Q: The target is an HTH AsnC-type domain-containing protein from Gammaproteobacteria.

Target sequence: MDDFDREILNIIQFDSRVSTEEIGHQIGLSASACQRRIKKLKDWGIIKKEVAIIDRDKLEGFTTLIVDVCLEKGGEKALDDFIERLNQEKRVQQFYYTAGEVDFVLIIVVKNMNEFDKLSRRLLMSNSNVKKFHSKVVIQSNKVGLEVAV

Starting minibinder, 94 residues: SISEKELKKEILSSAQKIAYEIYLKAGGKFSAEELFEMGLVLAKEEAKNKYNKEKVEKLADEIKEKYRDNSEKGIKILKKVLKTGKVNLDFLEN

Predicted structure:
Amino acid sequence: MDDFDREILNIIQFDSRVSTEEIGHQIGLSASACQRRIKKLKDWGIIKKEVAIIDRDKLEGFTTLIVDVCLEKGGEKALDDFIERLNQEKRVQQFYYTAGEVDFVLIIVVKNMNEFDKLSRRLLMSNSNVKKFHSKVVIQSNKVGLEVAV
Amino acid sequence: SISEKELKKEILSSAQKIAYEIYLKAGGKFSAEELFEMGLVLAKEEAKNKYNKEKVEKLADEIKEKYRDNSEKGIKILKKVLKTGKVNLDFLEN
Repeated sequence: MDDFDREILNIIQFDSRVSTEEIGHQIGLSASACQRRIKKLKDWGIIKKEVAIIDRDKLEGFTTLIVDVCLEKGGEKALDDFIERLNQEKRVQQFYYTAGEVDFVLIIVVKNMNEFDKLSRRLLMSNSNVKKFHSKVVIQSNKVGLEVAV
Repeated sequence: SISEKELKKEILSSAQKIAYEIYLKAGGKFSAEELFEMGLVLAKEEAKNKYNKEKVEKLADEIKEKYRDNSEKGIKILKKVLKTGKVNLDFLEN
């Protein structure tokens, strides 16, 4: 991956609908060269998928919680089972296995606190491997992005 | 050991304190009903770290149902808590 590939990625992460003619004009390549490079970036798996990003603030009734989770000392099987359960739950928007005082950080998006209560009971409270968890209500989502500066 | 009556008071007190803290940060963003729901769920989580989880869940459900059955009184009490920052447990004393 070279500097042209990086310039292409920095453009299309913000708007993947920019034409290859426009990209080429910006970075000094032909449209066909940009097309070939984008195809290779997809073939290599660097461009994983293309999705629409929804502005949740323009939709009514969503609450975001950030949840810290500490696990009991368990085997690798218990850890893998927890990860798989989190992967299957659509309301867990993101989760991270972390080093430090907590084992996981979850980003949970729900319609209201009753939905969160039911979800946390099913995923966390009823799970004997969860030692404790601590939930934080997000008051304002000031910057939420998927971009990586390359 | 803590009685059920005292644990219920501790849960409601924590719920009101948490609701007040969110209110101070959020201003008018959340309704009193939303603030109570947030406070109660988070207070329940805190109590489960110190006490029997099934007992805490049961008592939190009792608070929630009493609040739902008497929502006008409960909202009035919570609004006073939000104005003063002082816990008011009168809702449990009948």

Where is the site?

A: It spans a helical stretch of the target from M113 to M125, a strand including F133, S135 and V137, and adjoining loop residues such as I139. Every structure and outcome here is a computed prediction, with no binding experiment behind it.

Q: Each step mutates the current lead, the best binder so far. What comes of L to F at position 42, K to F at position 48 and D to E at position 61?

A: The predicted effect is positive, and all three carry forward. In binder helix 2, L42 touches only target S135, whereas F42 also reaches L65, M113 and V137. Binder F48 keeps the contact with target M125, and position 61, in helix 3, loses a faint one with R121. Binder I22 gains target V137, while A26 and K29 gain I139. Better filling of a nonpolar surface is a plausible reason, though no mutation is isolated.

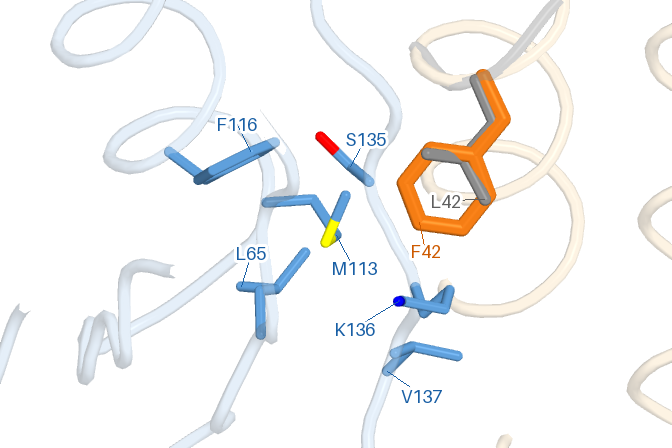
L to F at position 42, with the old side chain gray, the new one orange and target residues including L65, M113, S135 and V137 blue. In every panel, a dashed line is a polar contact in that particular model; some don't hold up in repeat predictions, and the text doesn't count them.

Q: What about K to S at position 29, M to W at position 38 and F to A at position 48?

A: This step comes out far behind in the prediction. Binder loop position 29 lets go of target I139. In helix 2, W38 keeps target M113 but trades V137 for T63, L65 and F116, while A48 still touches M125. Binder K25 also loses I139. Tryptophan may shift the fit while the smaller residues bury less surface, but their shares cannot be separated.

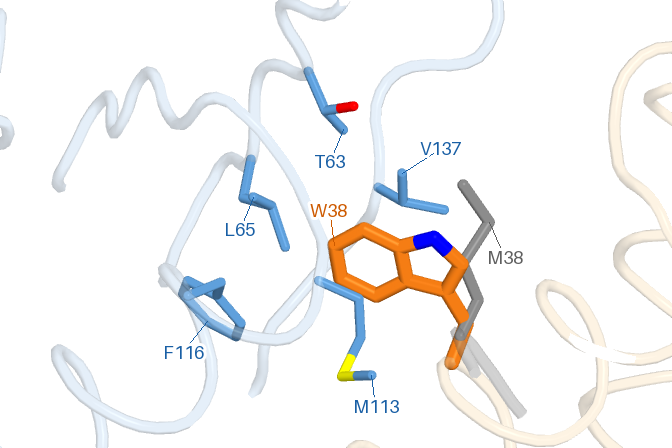
M to W at position 38, with target T63, L65, M113, F116 and V137.

Q: And M to I at position 38 alone?

A: The prediction is essentially unchanged, so the current lead stays. Both side chains touch target M113 and V137. Small shifts accompany the swap, with binder E37 gaining target M113 and binder F42 losing it. Either nonpolar residue seems to fit.

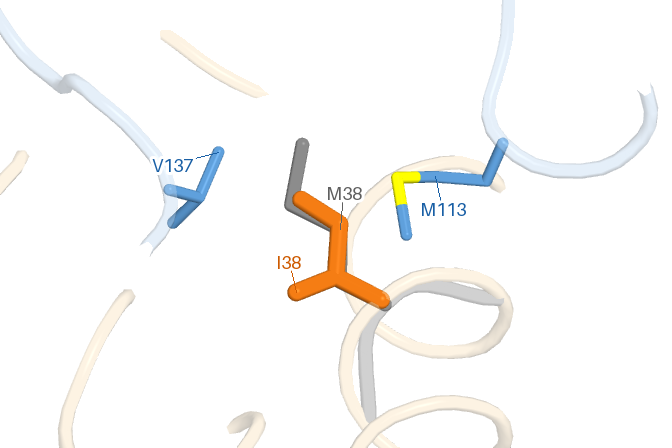
M to I at position 38, beside target M113 and V137.

Q: How about V to F at position 41, F to M at position 42 and K to Y at position 44?

A: Together they are expected to reduce affinity. All sit in binder helix 2. F41 adds target S120 and M125 to valine's M113, F116 and D117, but M42 only grazes S135 and V137. Y44 exchanges a salt bridge to target D117 for contact with M125. The packing lost at position 42 may outweigh the gains.

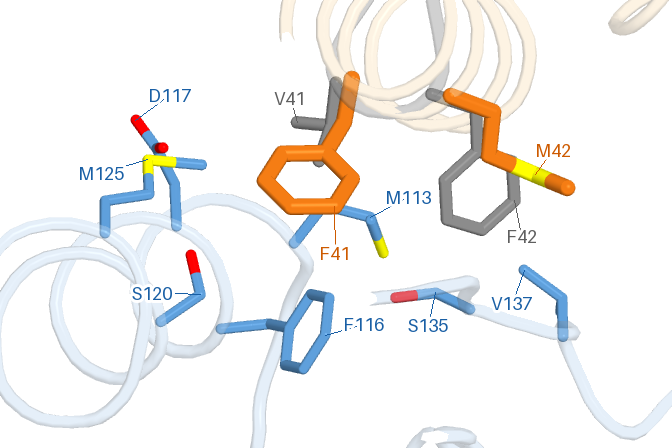
V to F at position 41 and F to M at position 42, with target residues including M113, F116, M125 and V137.

Q: What follows from I to H at position 22, K to N at position 29 and F to D at position 30?

A: The predicted effect is strongly negative. Position 22, in binder helix 1, moves from target V137 to I139. In the binder loop, N29 loses I139, and position 30 has no steady contact before or after. Binder A26 also loses I139, and M38 loses V137. More polar side chains may cover this nonpolar patch poorly or unsettle the loop.

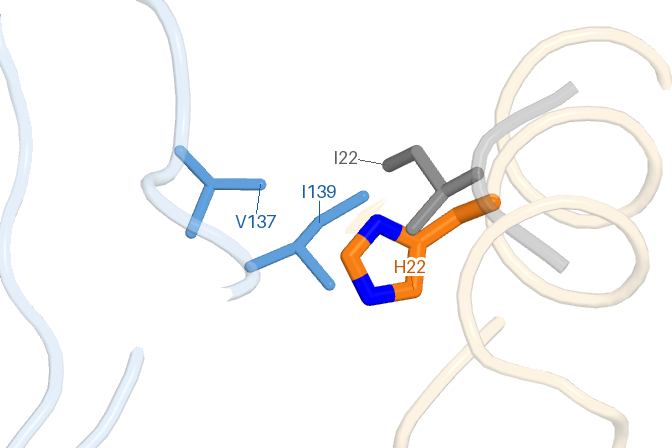
I to H at position 22, near target V137 and I139.

Q: What does K to E at position 44 do?

A: It comes out about level in the prediction and is not kept. Binder K44 pairs with target D117 while sitting near the like-charged R121. E44 reverses this, pairing with R121 beside D117, and also touches target M125. Each charge meets both attraction and repulsion, which may explain the tie.

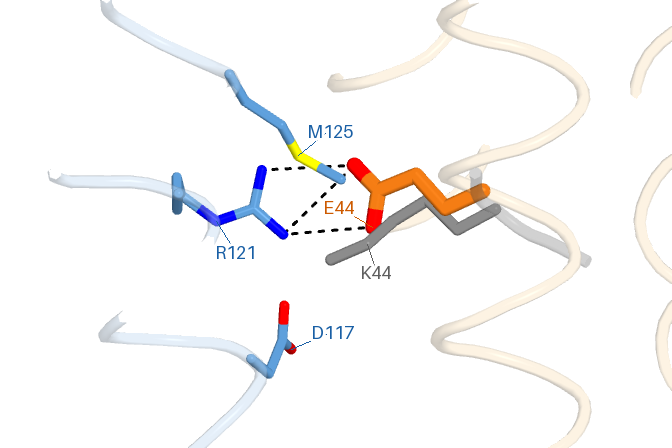
K to E at position 44, with target D117, R121 and M125.

Q: And K to S at position 64?

A: The predicted effect is neutral, and the current lead stands. Binder K64, in helix 3, hydrogen bonds to target N114, while serine makes no lasting contact. That bond apparently contributes little.

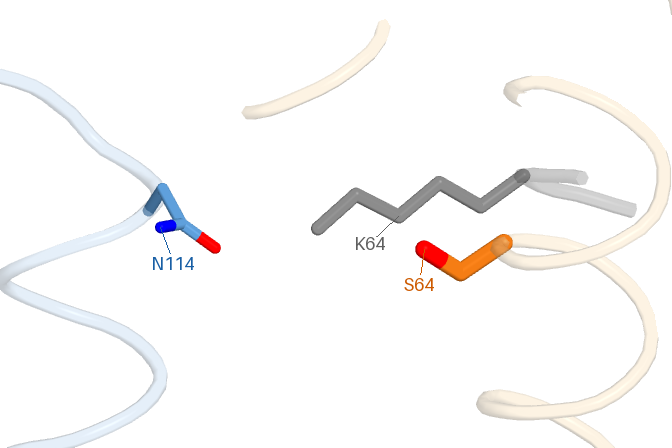
K to S at position 64, near target N114.

Q: What about F to W at position 42, E to K at position 45 and F to N at position 48?

A: Affinity is expected to fall sharply. The binder cannot be placed reliably, so its new contacts are unknown. In the current lead, F42 and F48 cover nonpolar target residues, and E45, between them on helix 2, hydrogen bonds to the backbone and side chain of target S135. Lysine cannot accept hydrogen bonds as glutamate does, but any of these mutations could be responsible.

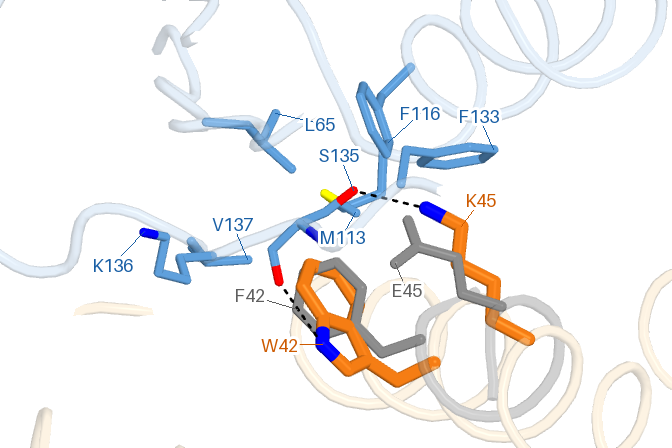
F to W at position 42 and E to K at position 45, with target residues including L65, F133 and S135.

Q: How does E to M at position 57 fare?

A: It comes out ahead in the prediction and joins the current lead. In binder helix 3, E57 forms a salt bridge with target R121, whereas methionine lies against that arginine. Binder E61 takes over the bridge, K64 pairs with target D117, and N49 hydrogen bonds to the backbone of target F133. The gain may come from adding packing while a neighbour preserves the charge pairing.

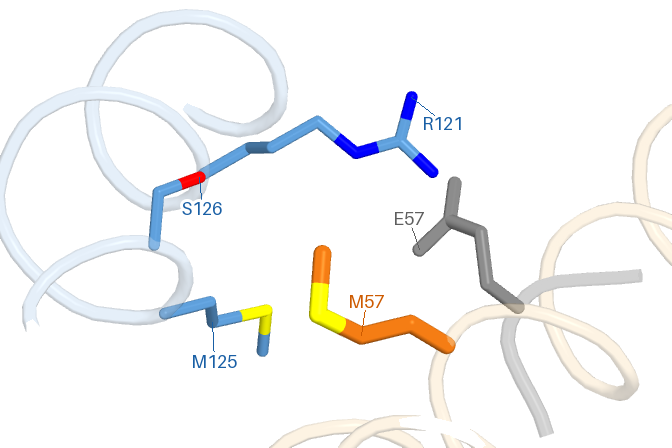
E to M at position 57, with target R121, M125 and S126.

Q: What happens with M to Q at position 38 and K to M at position 64?

A: The pair is expected to enhance affinity, and both carry forward. Binder Q38 touches target M113 as methionine does. M64 gives up lysine's bonds to target N114 and D117, only brushing the latter. Binder R68 now bridges to D117, though binder E61 brings a like charge close, and F48 reaches target V130. The mutated residues' own contacts do not explain the gain, so these neighbouring shifts may matter.

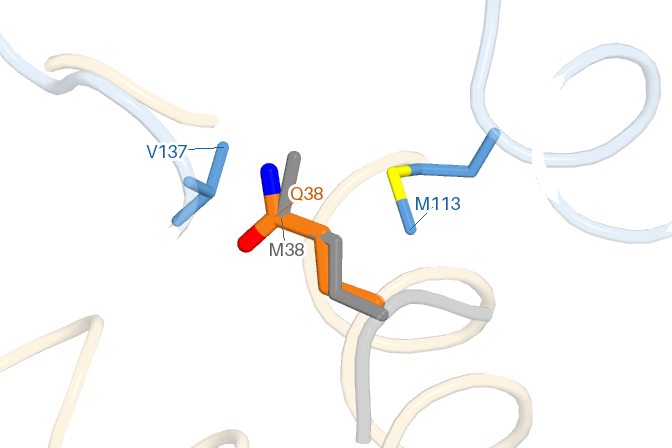
M to Q at position 38, beside target M113 and V137.

Q: What about K to R at position 25, F to L at position 48 and N to W at position 49?

A: The prediction puts this step far behind. Binder R25, in helix 1, keeps target I139. L48 holds target M125 but loses V130 and F133. W49, also in helix 2, rests against target K131 and K132 without asparagine's bond to the F133 backbone. Both losses could loosen the hold on the strand.

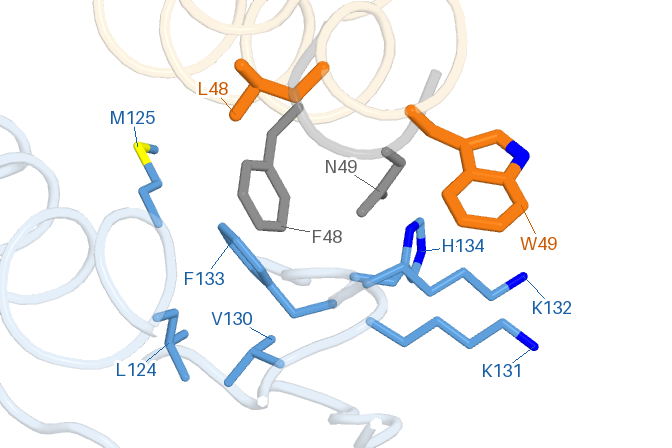
F to L at position 48 and N to W at position 49, with target residues including M125, V130, K132 and F133.

Q: And N to V at position 49 alone?

A: It has a large negative predicted effect. Binder N49 touches target K132 and bonds to the F133 backbone, while valine does neither. Binder F48 also loses target V130 and F133, and R68 loses its salt bridge. The amide appears to secure this part of the helix in a way a nonpolar side chain cannot.

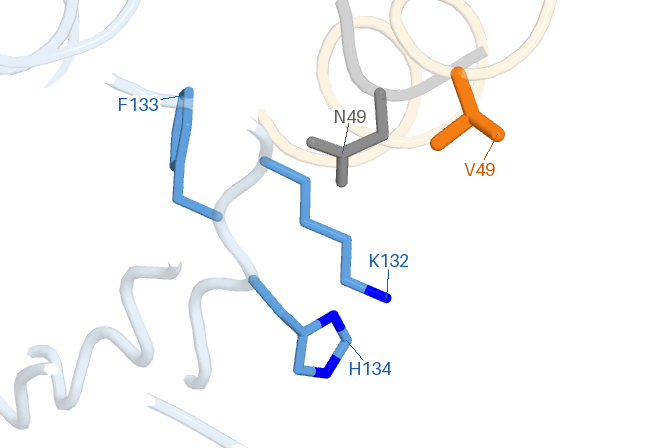
N to V at position 49, with target K132, F133 and H134.

Q: What comes of V to M at position 41 and F to D at position 48?

A: This is expected to reduce affinity greatly. No dependable bound arrangement emerges. In the current lead, V41 nestles against target M113, F116 and D117, and F48 against M125, V130 and F133. Crowding at the first patch or charge at the second could be the cause.

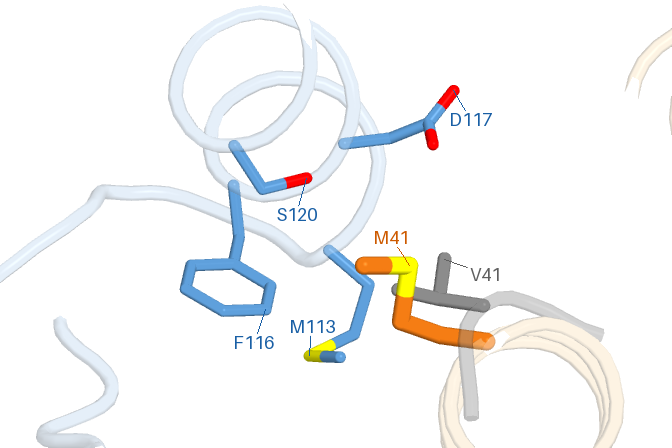
V to M at position 41, with target M113, F116, D117 and S120.

Q: And F to D at position 48 by itself?

A: It too falls far behind in the prediction. Binder D48 only skims target M125, losing V130 and F133, and binder R68 loses its bridge to D117. A short, charged side chain probably suits this nonpolar patch poorly. Since this mutation suffices for a large loss, the effect of methionine at position 41 remains unknown.

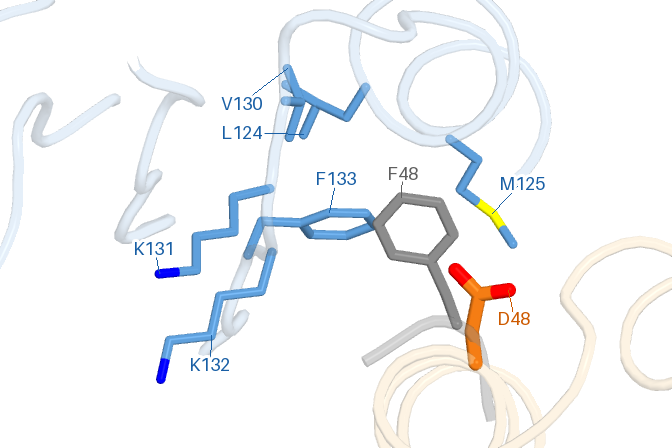
F to D at position 48, with target residues including M125, V130 and F133.

Q: How about A to I at position 26, Q to Y at position 38 and F to W at position 42?

A: The predicted effect is heavily negative, with no trustworthy placement of the binder. In the current lead, A26 meets target I139, Q38 meets M113, and F42 covers the patch around L65. Every replacement is larger, so crowding is plausible, but there are no new contacts to confirm it.

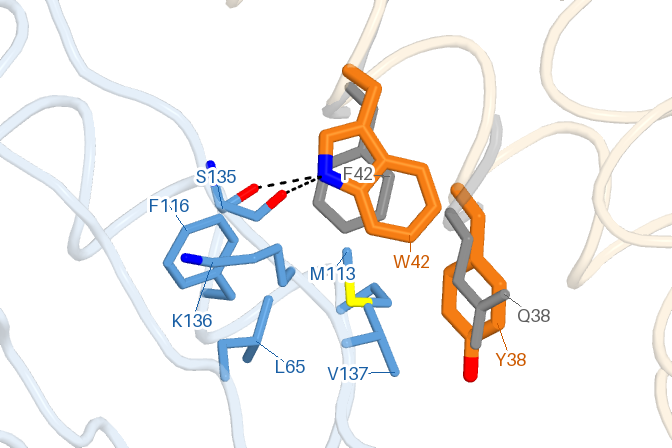
F to W at position 42 and Q to Y at position 38, with target residues including L65, M113 and V137.

Q: What about F to M at position 30, E to M at position 45 and R to Y at position 68?

A: These are expected to reduce affinity substantially. The modelled complex is too uncertain to interpret. Beforehand, binder F30 touches target I139, E45 bonds to S135, and R68 pairs with D117. The replacements are unlikely to reproduce those polar interactions, although no single mutation can be blamed.

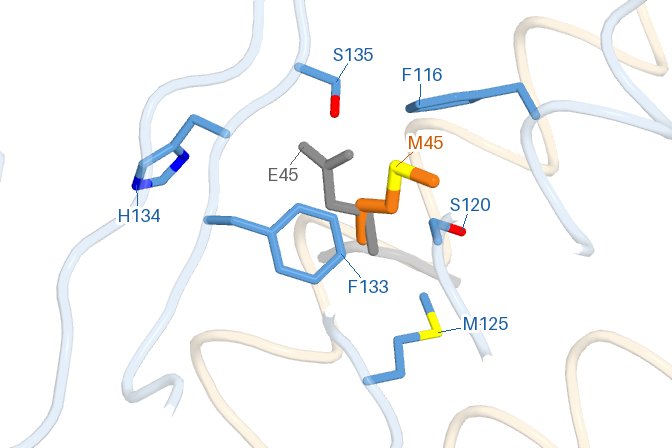
E to M at position 45, with target residues including F133, H134 and S135.

Q: Which design is best overall?

A: The current lead, which comes out far ahead of the start in the prediction and has a confidently modelled interface. It carries M to Q at position 38, L to F at position 42, K to F at position 48, E to M at position 57, D to E at position 61 and K to M at position 64.

Final sequence: SISEKELKKEILSSAQKIAYEIYLKAGGKFSAEELFEQGLVFAKEEAFNKYNKEKVMKLAEEIMEKYRDNSEKGIKILKKVLKTGKVNLDFLEN

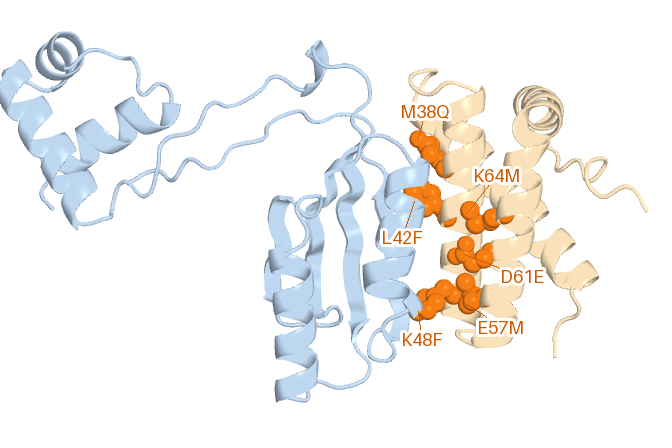
The final complex, with the target pale blue, the binder pale orange and side chains that differ from the start as orange spheres.

Q: What does this target want from a binder?

A: The predictions favor an interface carried by binder helix 2. F48 covers target M125, V130 and F133, and N49 bonds to the strand backbone, and single mutations support both. Combined mutations suggest keeping phenylalanine at position 42 and a hydrogen bond acceptor such as glutamate at position 45. Binder V41 supplies compact packing against the target helix, while I22, K25, A26, K29 and F30 cover target V137 and I139.

The predictions also favor methionine over glutamate at binder position 57, and Q38 together with M64. They tolerate isoleucine at position 38, either charge at position 44 and serine at position 64. They disfavor aspartate at position 48 and valine at position 49, along with the tested combinations that shrink position 48, put short polar residues at position 29, or place tryptophan at position 42 or large aromatics at position 38.